# Minibinder design against an adaptin appendage domain

The starting design is a 68-residue minibinder set against the Ig-like subdomain of a clathrin adaptor alpha/beta/gamma-adaptin appendage, from a Hexapoda protein. Nothing here is measured in a lab: structures and outcomes alike are computed.

Target: MQMITRDQESTAYVPPKVNWLPAEKGKGFDIWGTFSRKNGQISMDMTFTNKAMQPMGGFAIQLNKNSFGLTPAAPLQVPAPLGPGASVEVSIILSTTGAVQRMDPLNNLQVAIKNNIDVFHFACIVPMNVYFMEDGQLDMRVFLST

Starting binder: ESAELRRKKRERRRLLRFLRSKGYRPIVNENVKTPEELDILLSVLKRMKAIYLREERRRKRRGGGSNH

Folding the sequences together gives this model.
Amino acid sequence: MQMITRDQESTAYVPPKVNWLPAEKGKGFDIWGTFSRKNGQISMDMTFTNKAMQPMGGFAIQLNKNSFGLTPAAPLQVPAPLGPGASVEVSIILSTTGAVQRMDPLNNLQVAIKNNIDVFHFACIVPMNVYFMEDGQLDMRVFLST
Amino acid sequence: ESAELRRKKRERRRLLRFLRSKGYRPIVNENVKTPEELDILLSVLKRMKAIYLREERRRKRRGGGSNH
């Protein structure tokens, strides 16, 4: 199965994952991530990889104030320790109930993710199409009926 | 609440109505309380509307939007 096939919705584009936290900056903690829209909400979709020689656990996430008031809807859940060399897919829903603060660029998002080793900071860009369209099935022909 | 805030809330409502009438579901933060915070949201919605209008114009040109 090819990862590209998940981009089958005619009106929504989900970008390929980007290396938000390289292992050399993450002390072995490697994060690839992107954004999608699920059931009207923004989802952060991440792959955690442990490139260290010790297990990783105790994961938590925090977002700085941002232009859209994005905040995690629930705590980050990684049910089992992430063993050396292992990867896990992690997704979280972001609500739009947080305090707003203008970012530059407007869709910039400052993220902190911790594990048992340290707190890691990175920035990422939330694509404008994710703010604008629901994931999947919006049919642009609706705009012709106005 | 101030007149400025009420005016900006009306503008937000008009922009949202426009985008929703075109089949879009823009993300909305309804906890904004100040005109400055609302200006941030308005900037997003205006950018979204501008993208839509540019794309609509491009489609009409490419698709030969006249009746034949």

The binder's short strand and following loop form backbone hydrogen bonds with target Tyr131 and Phe132. Its second helix lies across target Phe68, Arg102, Leu106 and Met128. This design is the first lead.

## 1. N29D + I40F

Binder loop residue Asn29 hydrogen-bonds to the backbone of target Phe68, Thr96 and Gly98. Ile40, in the second helix, rests against target Ser67 and Val100 through Arg102. The candidate shows a large loss in predicted affinity. It has no reliable pose, so neither swap can be singled out.

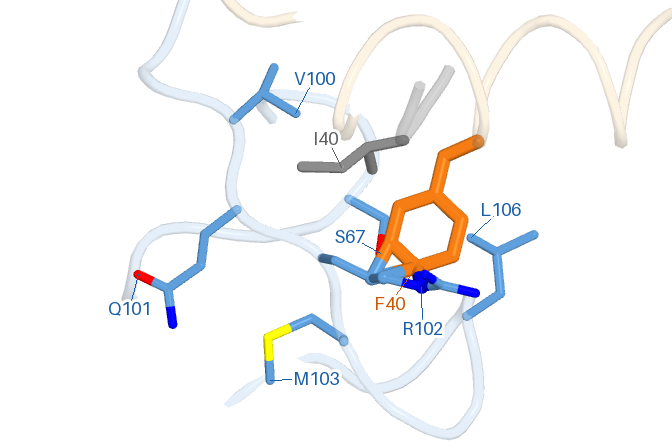
I40F near target Ser67, Val100 and Arg102, with the old side chain gray, the new one orange and the target's residues blue. Each close-up shows one of several predicted models, with close polar atoms joined by dashes; some don't hold up in repeat predictions, and the text doesn't count them.

## 2. G23A + I40V

Binder loop residue Gly23 has no lasting contact, and Ile40 sits as above. Modelled binding falls far below the current lead's, again without a dependable pose. Valine may underfill the site, or alanine may strain the loop.

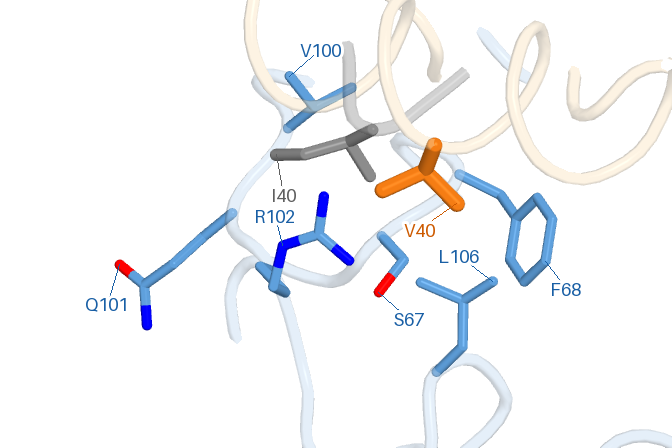
I40V laid onto the earlier pose, near target Ser67, Val100 and Arg102.

## 3. K22F + I40W

Binder Lys22, in the first helix, has no stable contact, while Ile40 touches target Ser67 and Val100 through Arg102. The pair produces looser predicted binding. The binder shifts, and Trp40 takes over Val44's contacts with target Phe68 and Leu106. Tryptophan may be too bulky for isoleucine's place, though it is not tested alone.

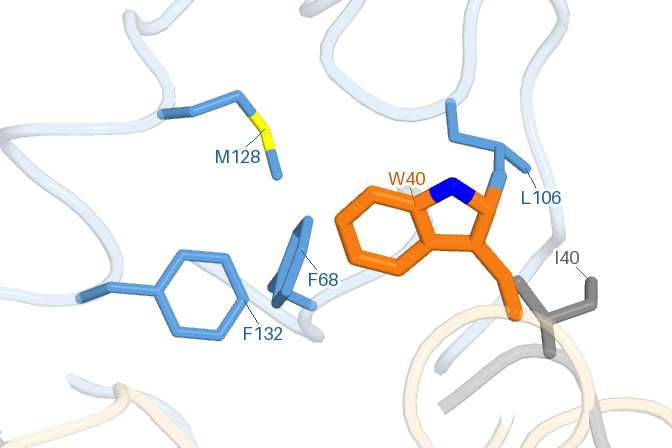
I40W near target Phe68 and Leu106, with the old binder laid onto the new pose.

## 4. R47E

Binder Arg47, in the second helix, packs against target Met128. Versus the current lead, R47E is predicted to bind better, and it is carried forward. Glu47 only grazes target Leu106 and Met128, while binder Ile51 now reaches Met128. The shorter side chain may let these nonpolar groups meet.

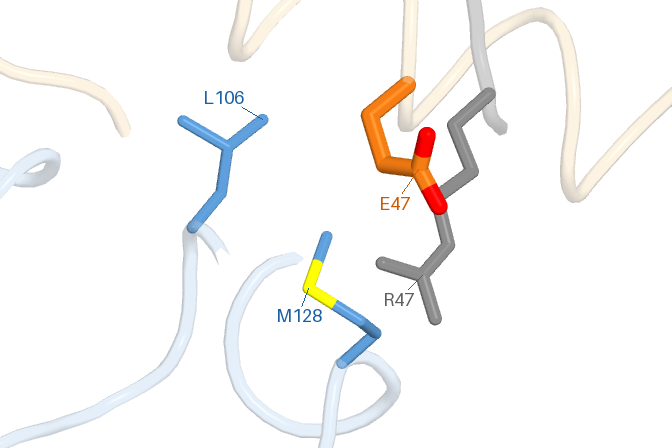
R47E beside target Leu106 and Met128.

## 5. M48F

Binder Met48, also in the second helix, touches target Phe68, Tyr131 and Phe132. The swap seems to hurt predicted binding. Phe48 meets target Phe132 and Phe143 instead, and binder Ile51 loses target Met128. Flexible methionine probably fits this aromatic patch better than a rigid ring.

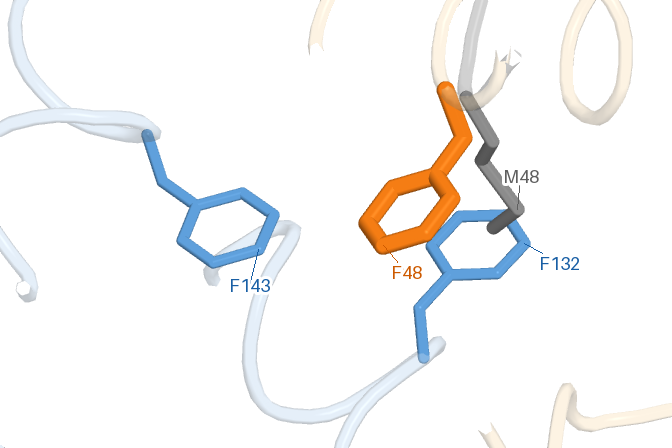
M48F near target Phe132 and Phe143, with the old binder laid onto the new pose.

## 6. R62S

Binder Arg62, late in the second helix, makes no sustained contact. The variant shows a loss in computed affinity. Ser62 makes none either, so the contacts leave this unexplained.

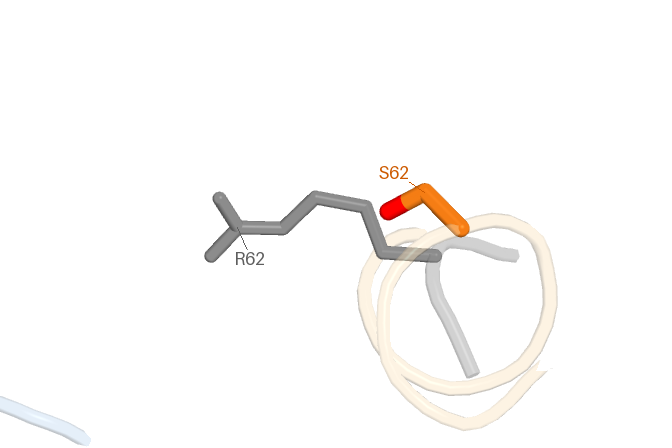
R62S, with the old binder laid onto the new pose and no target residue close enough to draw.

## 7. I27L + K33T

In the binder's loop, Ile27 touches target Arg37, Ile42 and Tyr131, while Lys33 has no regular partner. Predicted binding improves, and both swaps join the current lead. Leu27 keeps the backbone bond to target Tyr131 and trades target Arg37 for Met133, while Thr33 stays free.

In the shifted pose, binder Arg20 forms a salt bridge and Gly23 a backbone bond with target Asp135, and binder Val28 meets target Phe68. Leucine may suit this nonpolar site better, but its effect is not isolated.

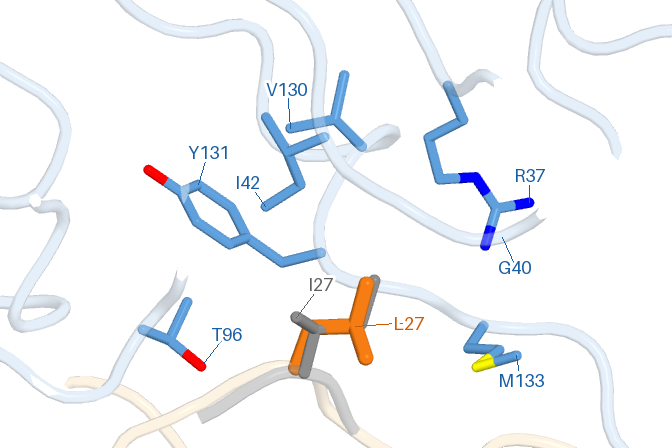
I27L among target Arg37, Ile42, Tyr131 and Met133.

## 8. V28I

Binder loop residue Val28 rests on target Phe68. V28I produces much looser modelled binding. Ile28 just brushes target Thr96, and the binder moves, losing its Arg20 salt bridge and Leu27's contact with target Met133. There may be no room for the extra carbon.

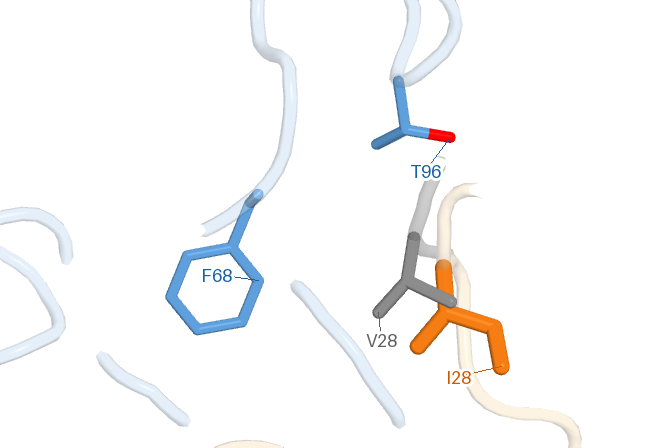
V28I near target Phe68 and Thr96.

## 9. M48F

In the current lead, binder Met48 lies against target Tyr131 and Phe132. The variant is predicted to bind far worse. Phe48 adds target Met128, but the pose shifts and binder Asn29 loses its backbone bond to target Thr96. Accommodating the ring seems to cost contacts elsewhere.

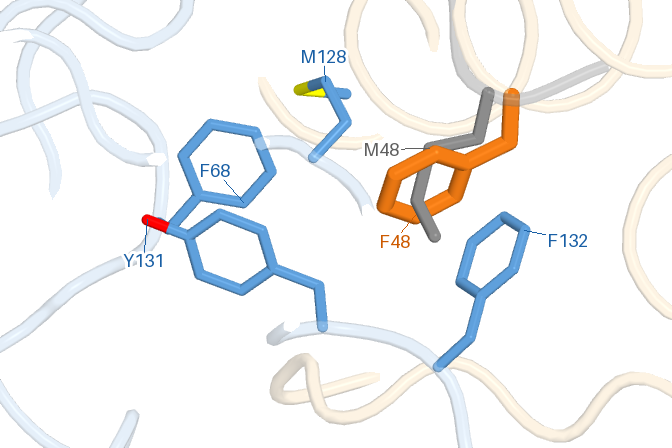
M48F near target Met128, Tyr131 and Phe132.

## 10. S43D + V44I + M48F

Along the binder's second helix, Ser43 hydrogen-bonds to target Arg102, Val44 touches target Ser67 and Phe68, and Met48 sits as before. The trio seems to hurt predicted binding greatly. Asp43 forms a salt bridge with target Arg102, Ile44 adds target Leu106, and Phe48 adds target Met128 and Phe143. Yet the binder shifts and loses both links to target Asp135. M48F, unfavorable alone, could account for the loss.

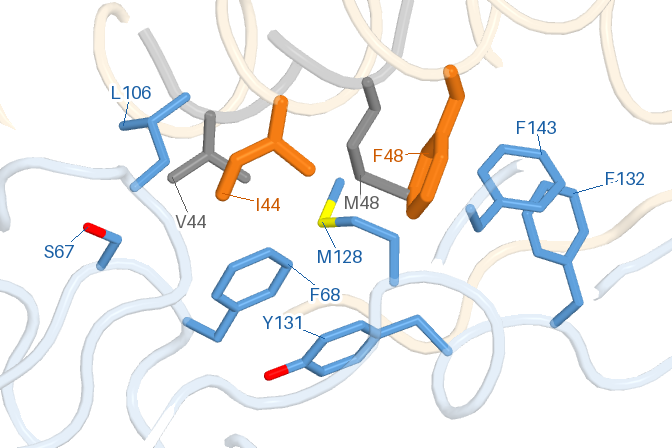
M48F and V44I near target Ser67, Phe68, Tyr131 and Phe132.

## 11. Y24F

Tyr24, on the binder's strand, contacts target Phe132 and Glu134. Y24F shows a large drop in computed affinity. Phe24 trades target Glu134 for Met133, the pose changes, and binder Arg25 loses its backbone bond to target Met133. The hydroxyl may help position the strand, though no hydrogen bond from it is seen.

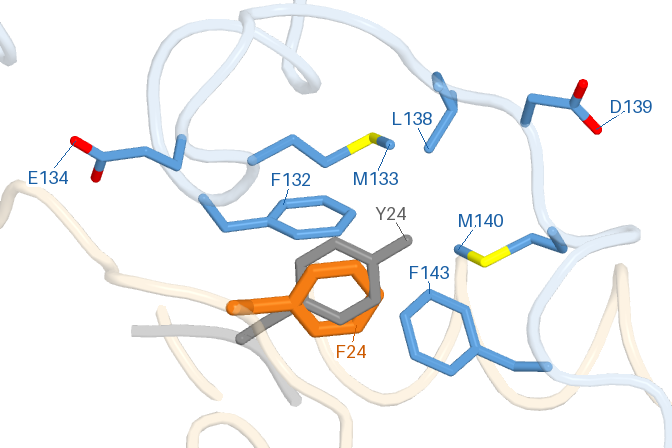
Y24F near target Phe132, Met133 and Glu134.

## 12. K22M + N29Q + R58Q

Binder Lys22 grazes target Leu138, Asn29 hydrogen-bonds to the backbone of target Thr96 and Gly98, and helical Arg58 has no steady partner. Modelled binding falls well short of the current lead's. Met22 and Gln58 make no lasting contact, Gln29 only skims the target, and the shifted binder loses its links to target Asp135. Glutamine may be too long here, but the swaps cannot be separated.

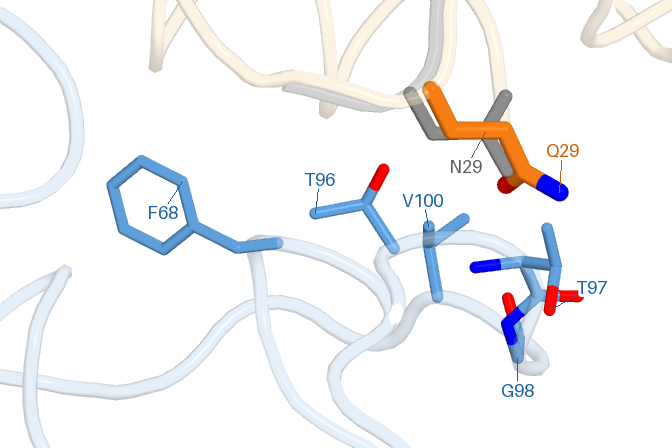
N29Q beside target Phe68, Thr96, Gly98 and Val100.

## 13. M48F + H68Q

Binder Met48 touches target Tyr131 and Phe132, and the terminal His68 is free. The pair produces far looser predicted binding. Gln68 stays free, while Phe48 adds target Met128 and the binder slips from target Asp135. This resembles M48F alone, suggesting the ring is responsible.

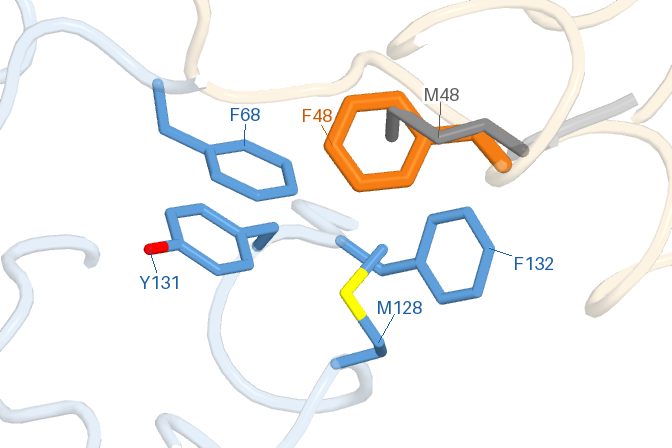
M48F beside target Phe68, Met128, Tyr131 and Phe132.

## 14. V32Q + V44I + G65S

Binder loop residue Val32 touches target Val100, Val44 touches target Ser67 and Phe68, and Gly65 in the tail is free. The candidate is predicted to bind better, and all three swaps enter the current lead. Ile44 keeps valine's partners, Gln32 only brushes target Val100, and Ser65 stays free. The binder's Arg20 salt bridge and Asn29 backbone bond to target Thr96 disappear. Isoleucine may fill its site more fully, but the contacts do not explain the gain.

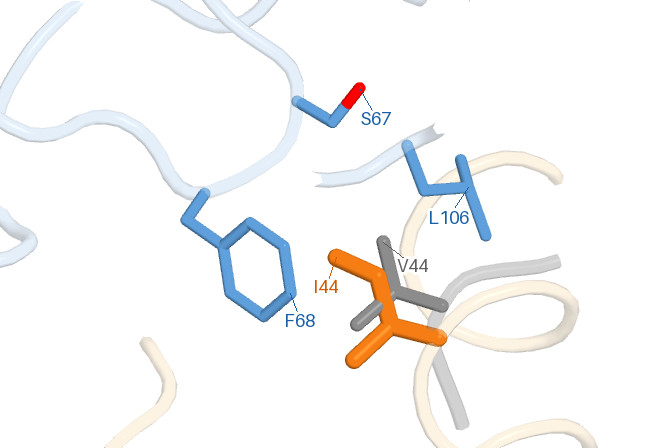
V44I near target Ser67, Phe68 and Leu106.

## 15. Y24V + N29D + S43Q

Binder Tyr24 spans target Phe132, Glu134 and Met140, Asn29 now only grazes target Thr96, and Ser43 meets target Arg102 and Leu106. These swaps seem to hurt predicted binding severely. The pose shifts, Val24 retains only target Phe132, Asp29 loses contact, and Gln43 keeps serine's partners. Losing tyrosine is a plausible cause, consistent with Y24F, though not isolated here.

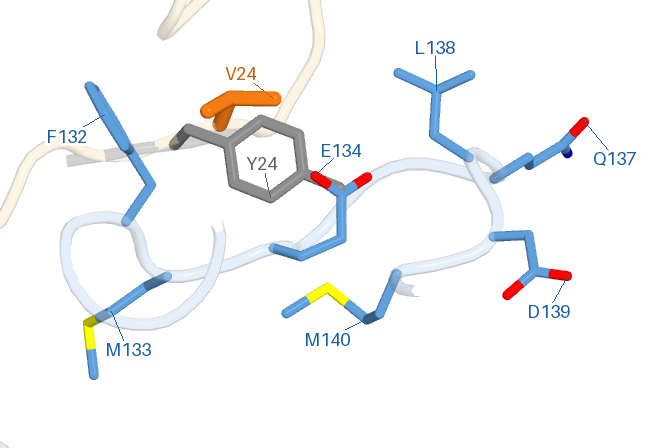
Y24V near target Phe132, Glu134 and Met140.

## 16. R25A

Arg25, on the binder's strand, packs against target Met133 and shares a backbone bond with it. R25A shows a large loss in predicted affinity. Ala25's backbone bonds to target Arg37 and Phe132 instead, and binder Gly23 loses target Asp135. Arginine's long side chain may hold the strand in register.

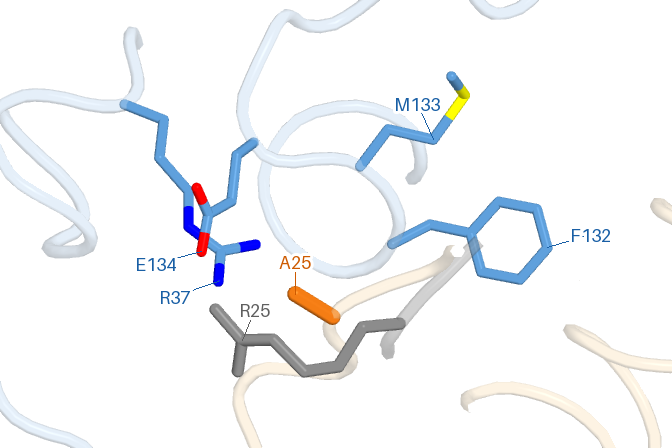
R25A near target Arg37, Phe132, Met133 and Glu134.

## The best design and what the target wants

The best design is candidate 14, carrying I27L + V32Q + K33T + V44I + R47E + G65S. Its interface is confidently modelled, and its predicted binding is far better than the starting design's.

Final binder: ESAELRRKKRERRRLLRFLRSKGYRPLVNENQTTPEELDILLSILKEMKAIYLREERRRKRRGGSSNH

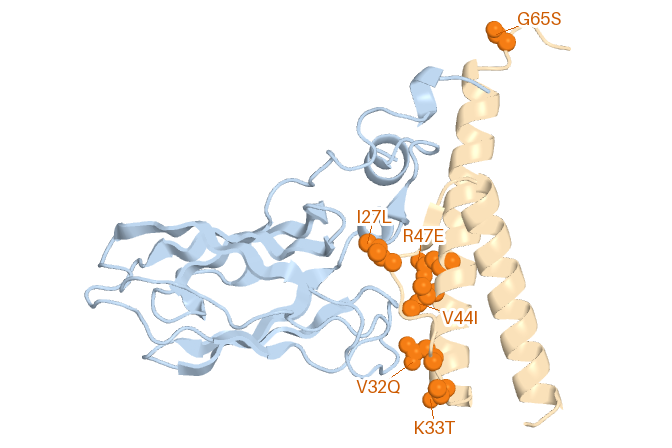
The whole final complex, with the target pale blue, the binder pale orange and side chains that differ from the start as orange spheres.

The predictions favor a binder whose Gly23, Arg25 and Leu27 make backbone bonds with target Asp135, Met133 and Tyr131, respectively. In this stretch they prefer tyrosine at 24, arginine over alanine at 25 and compact valine at 28. Leucine at 27 suits the nonpolar site around target Ile42, though it arrives with another swap.

On the binder's second helix, they favor aliphatic Ile40 and Ile44 near target Ser67, and flexible Met48 against target Tyr131 and Phe132. Ser43 supplies a hydrogen bond to target Arg102, and glutamate is preferred over arginine at 47, where binder Ile51 joins it on target Met128.

The clearest swaps to avoid are M48F, Y24F, R25A and V28I, along with the unexplained R62S. Replacing binder Asn29 or Ile40 also fares poorly, though only in combinations. Extra local contacts offer no predicted benefit in the candidates where the binder's strand and loop lose their hold.